The target is an HPt domain-containing protein from Chitinophaga.

Target sequence: MNHEPVFEFSEHFDGEFLRQLFDGNLEHVIALFEDLYQTIPELLRAIRDDMASADWINAATKVHQLKSTVKFILKSNHPEELRRMEHQLYHIIQPLPLSDTPTISREASNIIADFHRIHLEILAARQFVLAEINRMRIYLSHPQRRH

Starting binder sequence: EIEEIDIELDFDPDLFERLKKSADNSESEFKVTLSDDGNTFTVYIKAKNGTLTIESENGDAIPLLLPFLADDDDDDFIFFLHFLLNIFFRRSRR

Co-folded model of the target and the binder:
Amino acid sequence: MNHEPVFEFSEHFDGEFLRQLFDGNLEHVIALFEDLYQTIPELLRAIRDDMASADWINAATKVHQLKSTVKFILKSNHPEELRRMEHQLYHIIQPLPLSDTPTISREASNIIADFHRIHLEILAARQFVLAEINRMRIYLSHPQRRH
Amino acid sequence: EIEEIDIELDFDPDLFERLKKSADNSESEFKVTLSDDGNTFTVYIKAKNGTLTIESENGDAIPLLLPFLADDDDDDFIFFLHFLLNIFFRRSRR
Repeated sequence: MNHEPVFEFSEHFDGEFLRQLFDGNLEHVIALFEDLYQTIPELLRAIRDDMASADWINAATKVHQLKSTVKFILKSNHPEELRRMEHQLYHIIQPLPLSDTPTISREASNIIADFHRIHLEILAARQFVLAEINRMRIYLSHPQRRH
Repeated sequence: EIEEIDIELDFDPDLFERLKKSADNSESEFKVTLSDDGNTFTVYIKAKNGTLTIESENGDAIPLLLPFLADDDDDDFIFFLHFLLNIFFRRSRR
């Protein structure tokens, strides 16, 4: 009977999908996670900056990208929240000729506040990515687990 | 048979819609040329029984076994595929 433990992803990740994605090659999962760790803050800042400049089209595109990235990697409710936010952004774009100077759109203000919360929550979840990289590296430090 | 598709993967989701429609067949293989800022990379994408397999032509085989999600109702799978291709098949990011 084989006594060597297999690597188990933590509860924050879709371990079945990640194991299947690279046919069990954890070094490829590490490469994905390292790039994800570096790019998530950049994408979050880009969305914030688009919203601050009222560039709703570019914000919606990047929200979709963030949703797609999180959906396949993290177990969380963020993909559903980001899907709703994307639809809200398209709603602002399509029906609104915004010429009313005295009023900031309440809908836009609500989207920005919701994104600020999601931004902080995803940055917190980003620490789970770093911890998982370390767990995978510790597992692979045993010589017979490397191939 | 092998279909040749020339797609630019510079973050244009409409190009991925064409790839998605081509991969809806039960067994398909595509030779895909990816362009990024004048650099090109060739990959082979095989769609079989709801699974995508991606291999590089240029000797670096990264066999990606992607479950093909038949119900991709807002293109989340295609956007994720684009993200993966950027990580593993582009030499640099700017």

All structures and outcomes here are computed predictions, and none has been confirmed by experiment.

## Variant 1: positions 77 and 79

With leucine in place of Phe77 and histidine in place of Phe79, both in binder helix 2, the variant is predicted to bind worse than the starting design, which remains the template. Phe77 rests against target Phe72, and Phe79 against target His64 and Gln65. The variant cannot be placed reliably on the target. Poorer packing is a plausible cause, but the mutations cannot be judged separately.

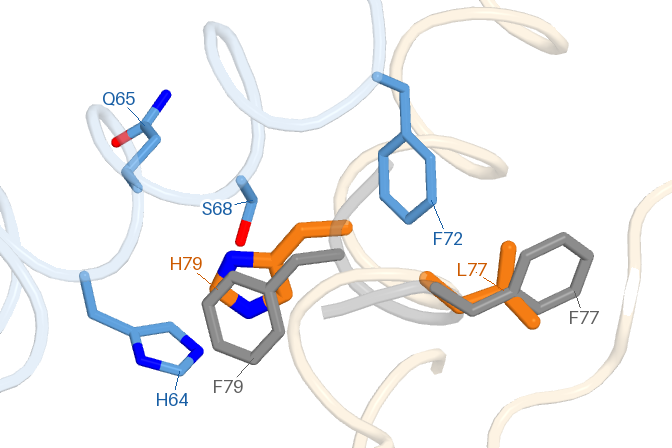
Leucine in place of Phe77 and histidine in place of Phe79 (old side chains gray, new ones orange), with target His64, Gln65, Ser68 and Phe72 in blue. These views use one predicted model apiece and draw its polar contacts as dashes; the text goes by what most predictions agree on, which may be fewer bonds.

## Variant 2: position 71

Lysine in place of binder Asp71 leaves predicted binding about the same and is not retained. This loop aspartate has no stable target contact, which may explain why reversing its charge matters little, although the variant's placement is uncertain.

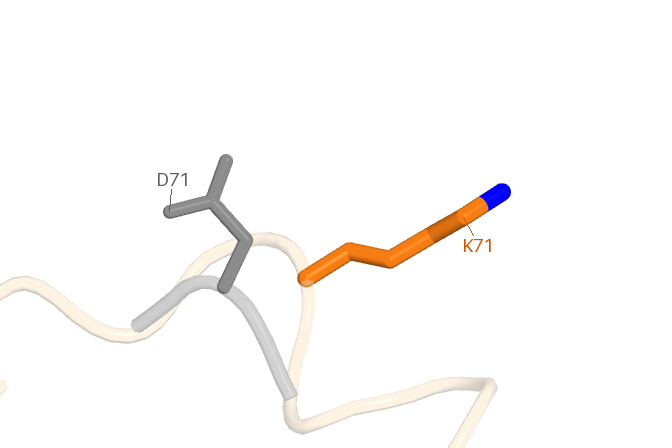
Lysine in place of binder Asp71, with no target residue near enough to be drawn.

## Variant 3: position 62

Tyrosine in place of Ile62, in binder strand 5, is roughly equivalent by the score, and the template stands. Both side chains lie against target His28, so the added ring and hydroxyl appear to find nothing new.

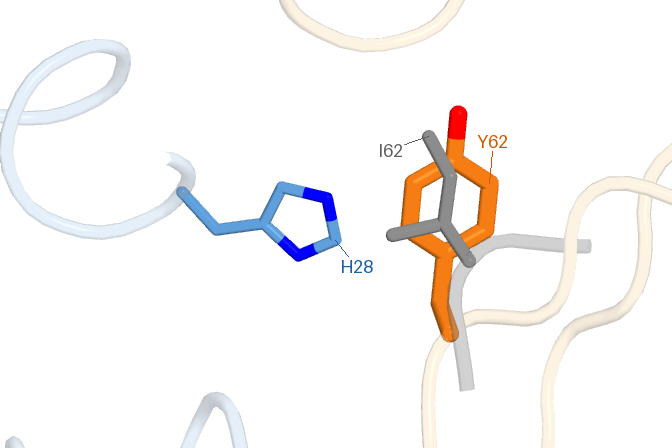
Tyrosine in place of Ile62, beside target His28.

## Variant 4: positions 65, 67 and 68

Asparagine in place of Leu65, glutamate in place of Pro67 and alanine in place of Phe68 together give a predicted loss, and the variant is set aside. In the template, Leu65 of strand 5 only grazes target Gln20 and Leu21, while the two loop residues make no consistent contact. The variant has no dependable binding geometry, and these sparse contacts do not explain the loss.

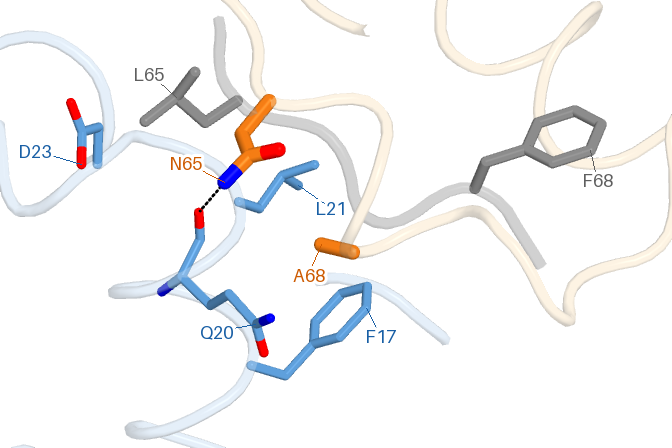
Asparagine in place of Leu65 and alanine in place of Phe68, with target Phe17, Gln20, Leu21 and Asp23.

## Variant 5: positions 34, 67 and 83

The binder receives valine in place of Leu34, glutamate in place of Pro67 and arginine in place of Phe83. The modelled interface improves, and this variant becomes the template. Positions 34 (strand 2) and 67 (a loop) have no stable target contact before or after.

In helix 2, Phe83 lay against target Leu32, Leu36 and Thr69. Arginine keeps the Leu36 contact, forms a salt bridge with target Asp35 and hydrogen-bonds to target Thr39 and Thr69. Its aliphatic stem and charged tip suit this mixed surface, making it the likeliest contributor, though its effect is not isolated. Elsewhere, binder Asp75, Leu84 and Phe88 gain contacts with target His64, Phe22 and His28, respectively. Binder Ile62 leaves target His28, and binder Asp74 loses its salt bridges to target Lys67 and Arg83.

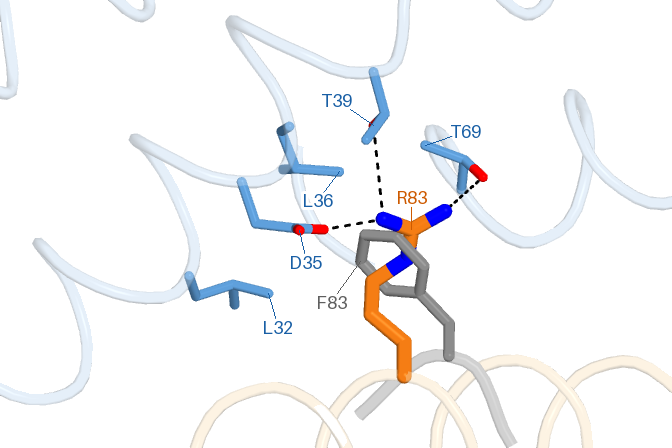
Arginine in place of Phe83, with target Leu32, Asp35, Leu36, Thr39 and Thr69.

## Variant 6: position 63

Tyrosine in place of Pro63 is expected to reduce affinity sharply and is discarded. This strand 5 proline makes only glancing contact with target Leu21, Phe22 and Asp23, and no reliable complex emerges for the variant. Proline may hold the backbone in a useful shape, or the site may lack room for a larger residue.

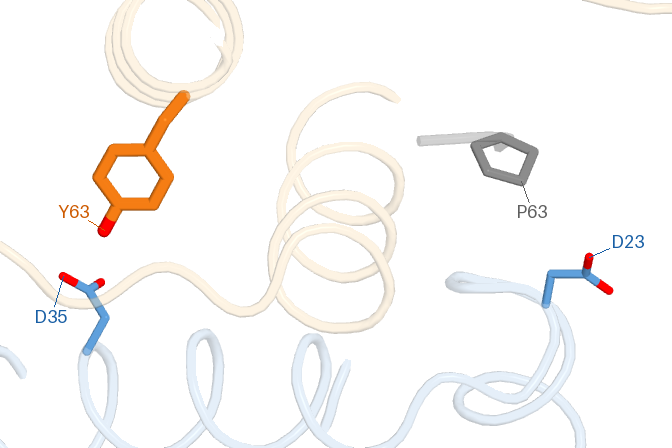
Tyrosine in place of Pro63, overlaid on the template's pose, with target Asp23 and Asp35.

## Variant 7: positions 63 and 68

Glutamine in place of Pro63, combined with isoleucine in place of Phe68, is far inferior by the score, so the template is kept. There, Pro63 skims target residues 21 to 23, and loop residue Phe68 now touches target Phe17. The variant's own contacts are uncertain. Another large loss on replacing Pro63 fits a structural role for the proline, but the mutation at 68 may contribute.

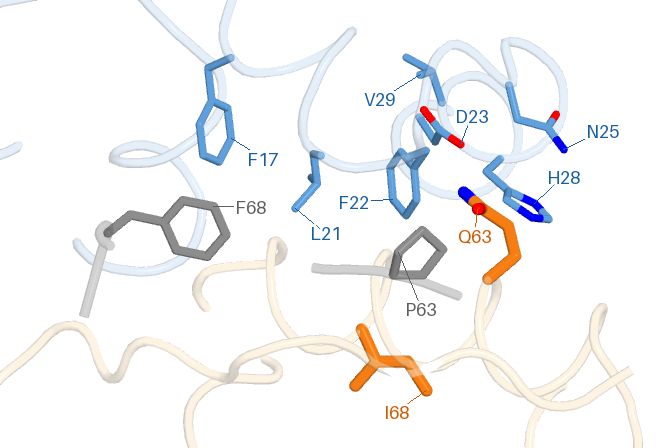
Glutamine in place of Pro63 and isoleucine in place of Phe68, overlaid on the template's pose, with target residues including Phe17, Leu21, Phe22 and Asp23.

## Variant 8: position 83

A large predicted loss follows from alanine in place of binder Arg83, and the arginine stays. The variant has no well-defined position on the target. A methyl group cannot reproduce the salt bridge to target Asp35 or the hydrogen bonds to target Thr39 and Thr69, and it offers target Leu36 much less surface than arginine or the original phenylalanine. Both reach and polar chemistry probably matter here.

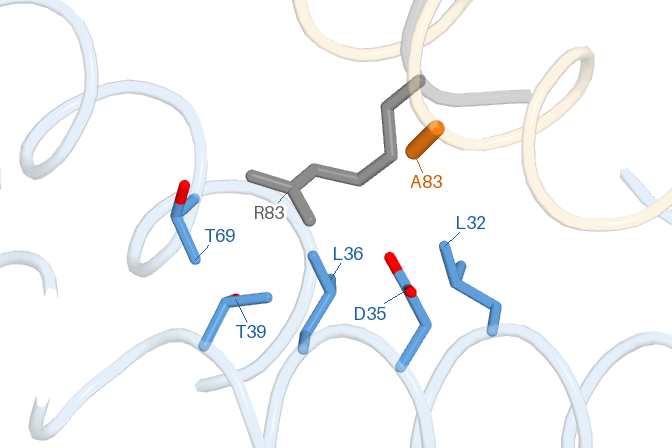
Alanine in place of binder Arg83, with target Leu32, Asp35, Leu36, Thr39 and Thr69.

## Variant 9: positions 80, 83 and 91

Binder helix 2 takes glycine in place of Phe80, leucine in place of Arg83 and histidine in place of Arg91. The modelled interface deteriorates severely, leaving no trustworthy pose, and none is kept. Phe80 had nestled among target Leu21, Leu32 and Phe72, whereas glycine has no side chain and tends to destabilize helices. Leucine cannot make the polar bonds of binder Arg83, and Arg91 had no regular partner. The first two mutations are the likelier causes, in unknown proportion.

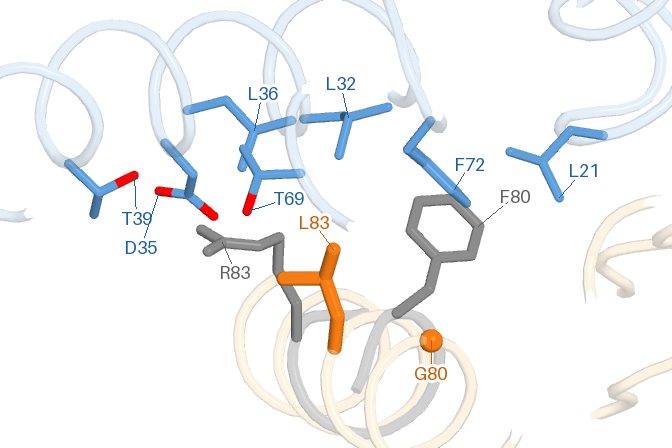
Glycine in place of Phe80 and leucine in place of binder Arg83, with target residues including Leu21, Leu32, Asp35 and Phe72.

## Variant 10: position 88

With leucine in place of Phe88, the design is predicted to bind much worse and is dropped. This helix 2 ring contacts target Phe22, His28 and Ala31, and the variant cannot be positioned with confidence. Since leucine is also hydrophobic, the size or flat aromatic face of phenylalanine seems important.

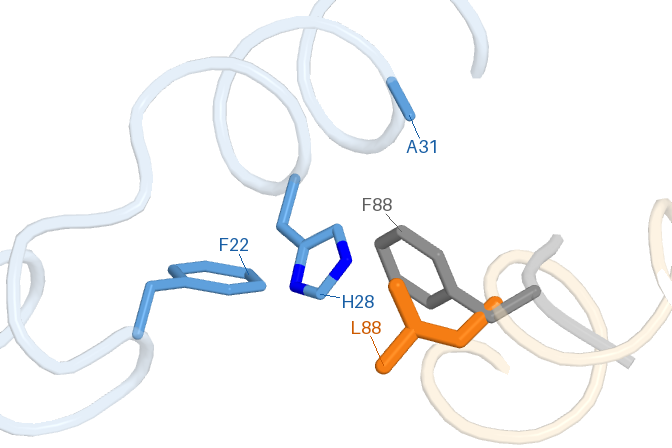
Leucine in place of Phe88, with target Phe22, His28 and Ala31.

## Variant 11: position 65

Glutamine in place of Leu65 is expected to leave affinity essentially unchanged and is not carried forward. It settles against target Gln20, which leucine only brushed, while binder Ile62 and Leu64 pick up target His28 and Phe22, respectively. This strand position apparently tolerates a polar residue, but the added contacts bring no clear benefit.

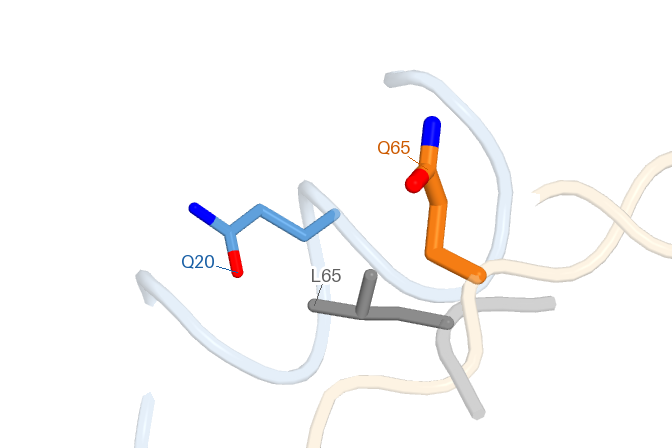
Glutamine in place of Leu65, beside target Gln20.

## Variant 12: positions 62, 72 and 94

Tryptophan in place of Ile62, glutamine in place of Asp72 and tyrosine in place of Arg94 produce a large predicted loss, and the template stands. Ile62 had touched target Phe22, loop residue Asp72 had formed salt bridges with target Lys71 and Arg83, and terminal Arg94 had no persistent contact. The variant's binding mode is unresolved. Lost charge pairing or crowding by tryptophan could be responsible, although tyrosine was tolerated at 62 in the starting design.

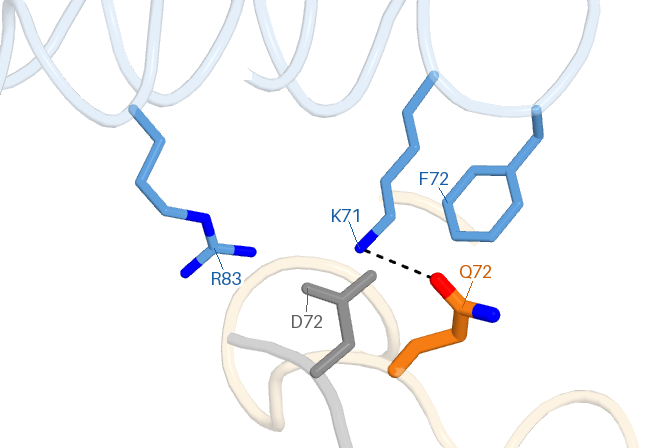
Glutamine in place of binder Asp72, with target Lys71, Phe72 and Arg83.

## Variant 13: positions 76 and 77

Proline in place of Asp76, together with lysine in place of Phe77, is expected to reduce affinity greatly, and neither is adopted. Asp76 had hydrogen-bonded to target His64, paired with target Lys67 and Lys71, and touched target Phe72, which Phe77 only grazed. The variant yields no convincing complex. Proline may distort helix 2, and the new lysine may be repelled by the target's lysines, but these effects cannot be separated.

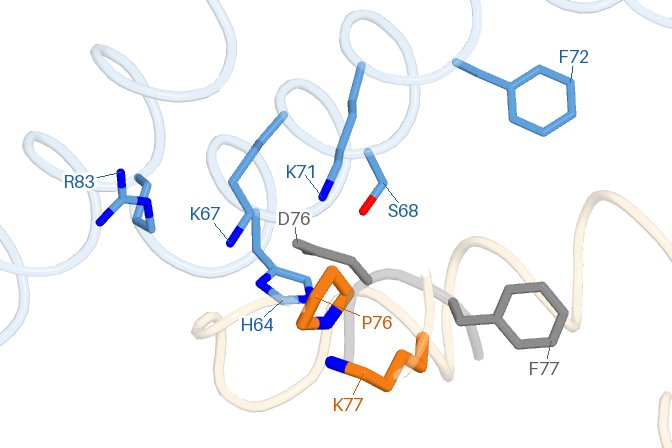
Proline in place of Asp76 and lysine in place of Phe77, with target residues including His64, Lys67, Lys71 and Phe72.

## Variant 14: position 76

Isoleucine in place of Asp76 gives a predicted gain and enters the template. The binder shifts on the target, and this helix 2 position trades its polar bonds to target His64, Lys67 and Lys71 for packing against target Phe17, while still touching Phe72. A branched hydrocarbon suits these rings, and the aspartate's salt bridges appear dispensable.

Some of the gain may come from the shift itself. Binder Ile62 and Leu64 meet target His28 and Phe22, respectively, and the backbone of binder Leu65 hydrogen-bonds to that of target Leu21. In exchange, binder Phe68 leaves target Phe17, and binder Asp75 and Phe79 no longer pack against target His64.

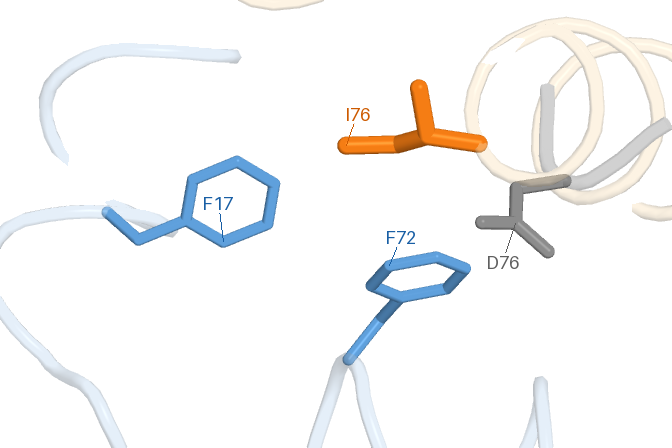
Isoleucine in place of Asp76, with the previous binder overlaid on the new pose, beside target Phe17 and Phe72.

## Variant 15: positions 80 and 83

With methionine in place of Phe80 and alanine in place of binder Arg83, the variant is far inferior by the score and is rejected. In the template, Phe80 sits among target Phe17, Leu21, Leu32 and Phe72, while the arginine lies along target Leu32 and Leu36 and pairs with Asp35. No new contacts can be assigned reliably. Alanine at 83 already caused a large predicted loss alone, so the effect of methionine remains unknown.

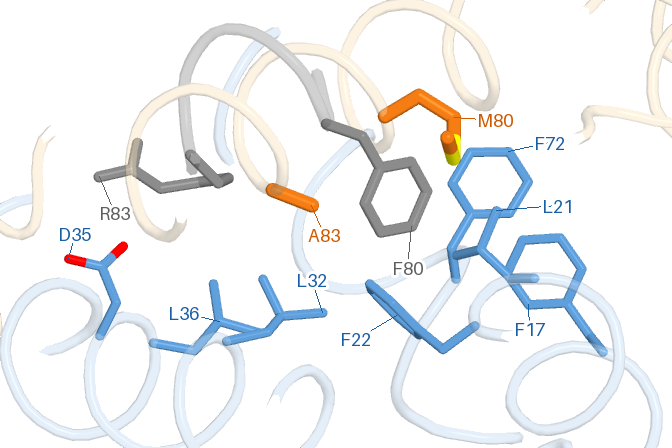
Methionine in place of Phe80 and alanine in place of binder Arg83, with target residues including Phe17, Leu21, Leu32, Asp35 and Phe72.

## Variant 16: positions 65 and 68

Asparagine in place of Leu65 and alanine in place of Phe68 are together expected to enhance affinity, and both are kept. Leu65 had rested against target Asp23. Asparagine preserves the backbone hydrogen bond with target Leu21, packs against that residue, and adds hydrogen bonds to target Asp23 and the backbone of Gln20, so its short amide seems well matched to this polar edge. Alanine touches target Gln20 and Leu21 as Phe68 did, and its smaller size may allow the new contact between binder Leu69 and target Phe17.

Neither mutation is tested alone. Both were part of the predicted loss in variant 4, which suggests that their value depends on the intervening mutations and the shifted pose.

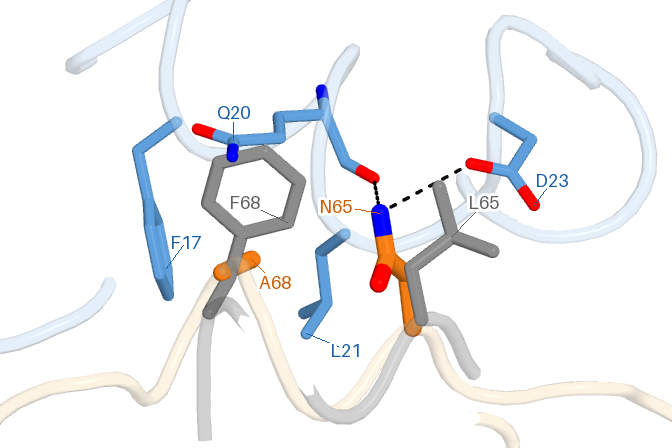
Asparagine in place of Leu65 and alanine in place of Phe68, with target Phe17, Gln20, Leu21 and Asp23.

## Final design

Variant 16 is the best overall and is predicted to bind far better than the starting design. It carries the new residues Val34, Asn65, Glu67, Ala68, Ile76 and Arg83.

Final binder sequence: EIEEIDIELDFDPDLFERLKKSADNSESEFKVTVSDDGNTFTVYIKAKNGTLTIESENGDAIPLNLEALADDDDDIFIFFLHRLLNIFFRRSRR

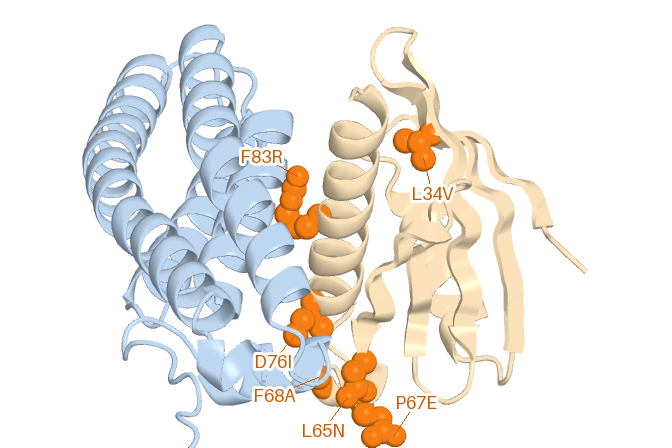
The final complex, with the target pale blue, the binder pale orange and the side chains that differ from the start as orange spheres.

## What the predictions favor

The predictions favor a binder helix that covers the target's hydrophobic surface. Aliphatic Ile76 meets target Phe17 and Phe72, and aromatic Phe80 shares these partners and reaches target Leu21 and Leu32. Phe79 covers target Leu36, Ser68, Thr69, Phe72 and Ile73. Position 83 is best served, among the residues tried, by arginine, which lies along the target's leucines and pairs with its Asp35. Complementary charges line the rim, with binder Arg90 at target Glu42 and binder Asp73 at target Lys71, though neither is tested by mutation.

Along strand 5 and the following loop, the favored design places nonpolar residues at 62 to 64 against target Leu21, Phe22 and His28. In the final pose, it pairs a short amide at 65, bonded to target Gln20 and Asp23, with a small residue at 68.

The predictions argue against replacing binder Pro63, shortening binder Arg83 to alanine, or putting leucine in place of Phe88, even though that ring is not among the final pose's main contacts. Evidence from combined mutations also cautions, less firmly, against removing the rings at 79 and 80, neutralizing Asp72, or placing proline and lysine at 76 and 77.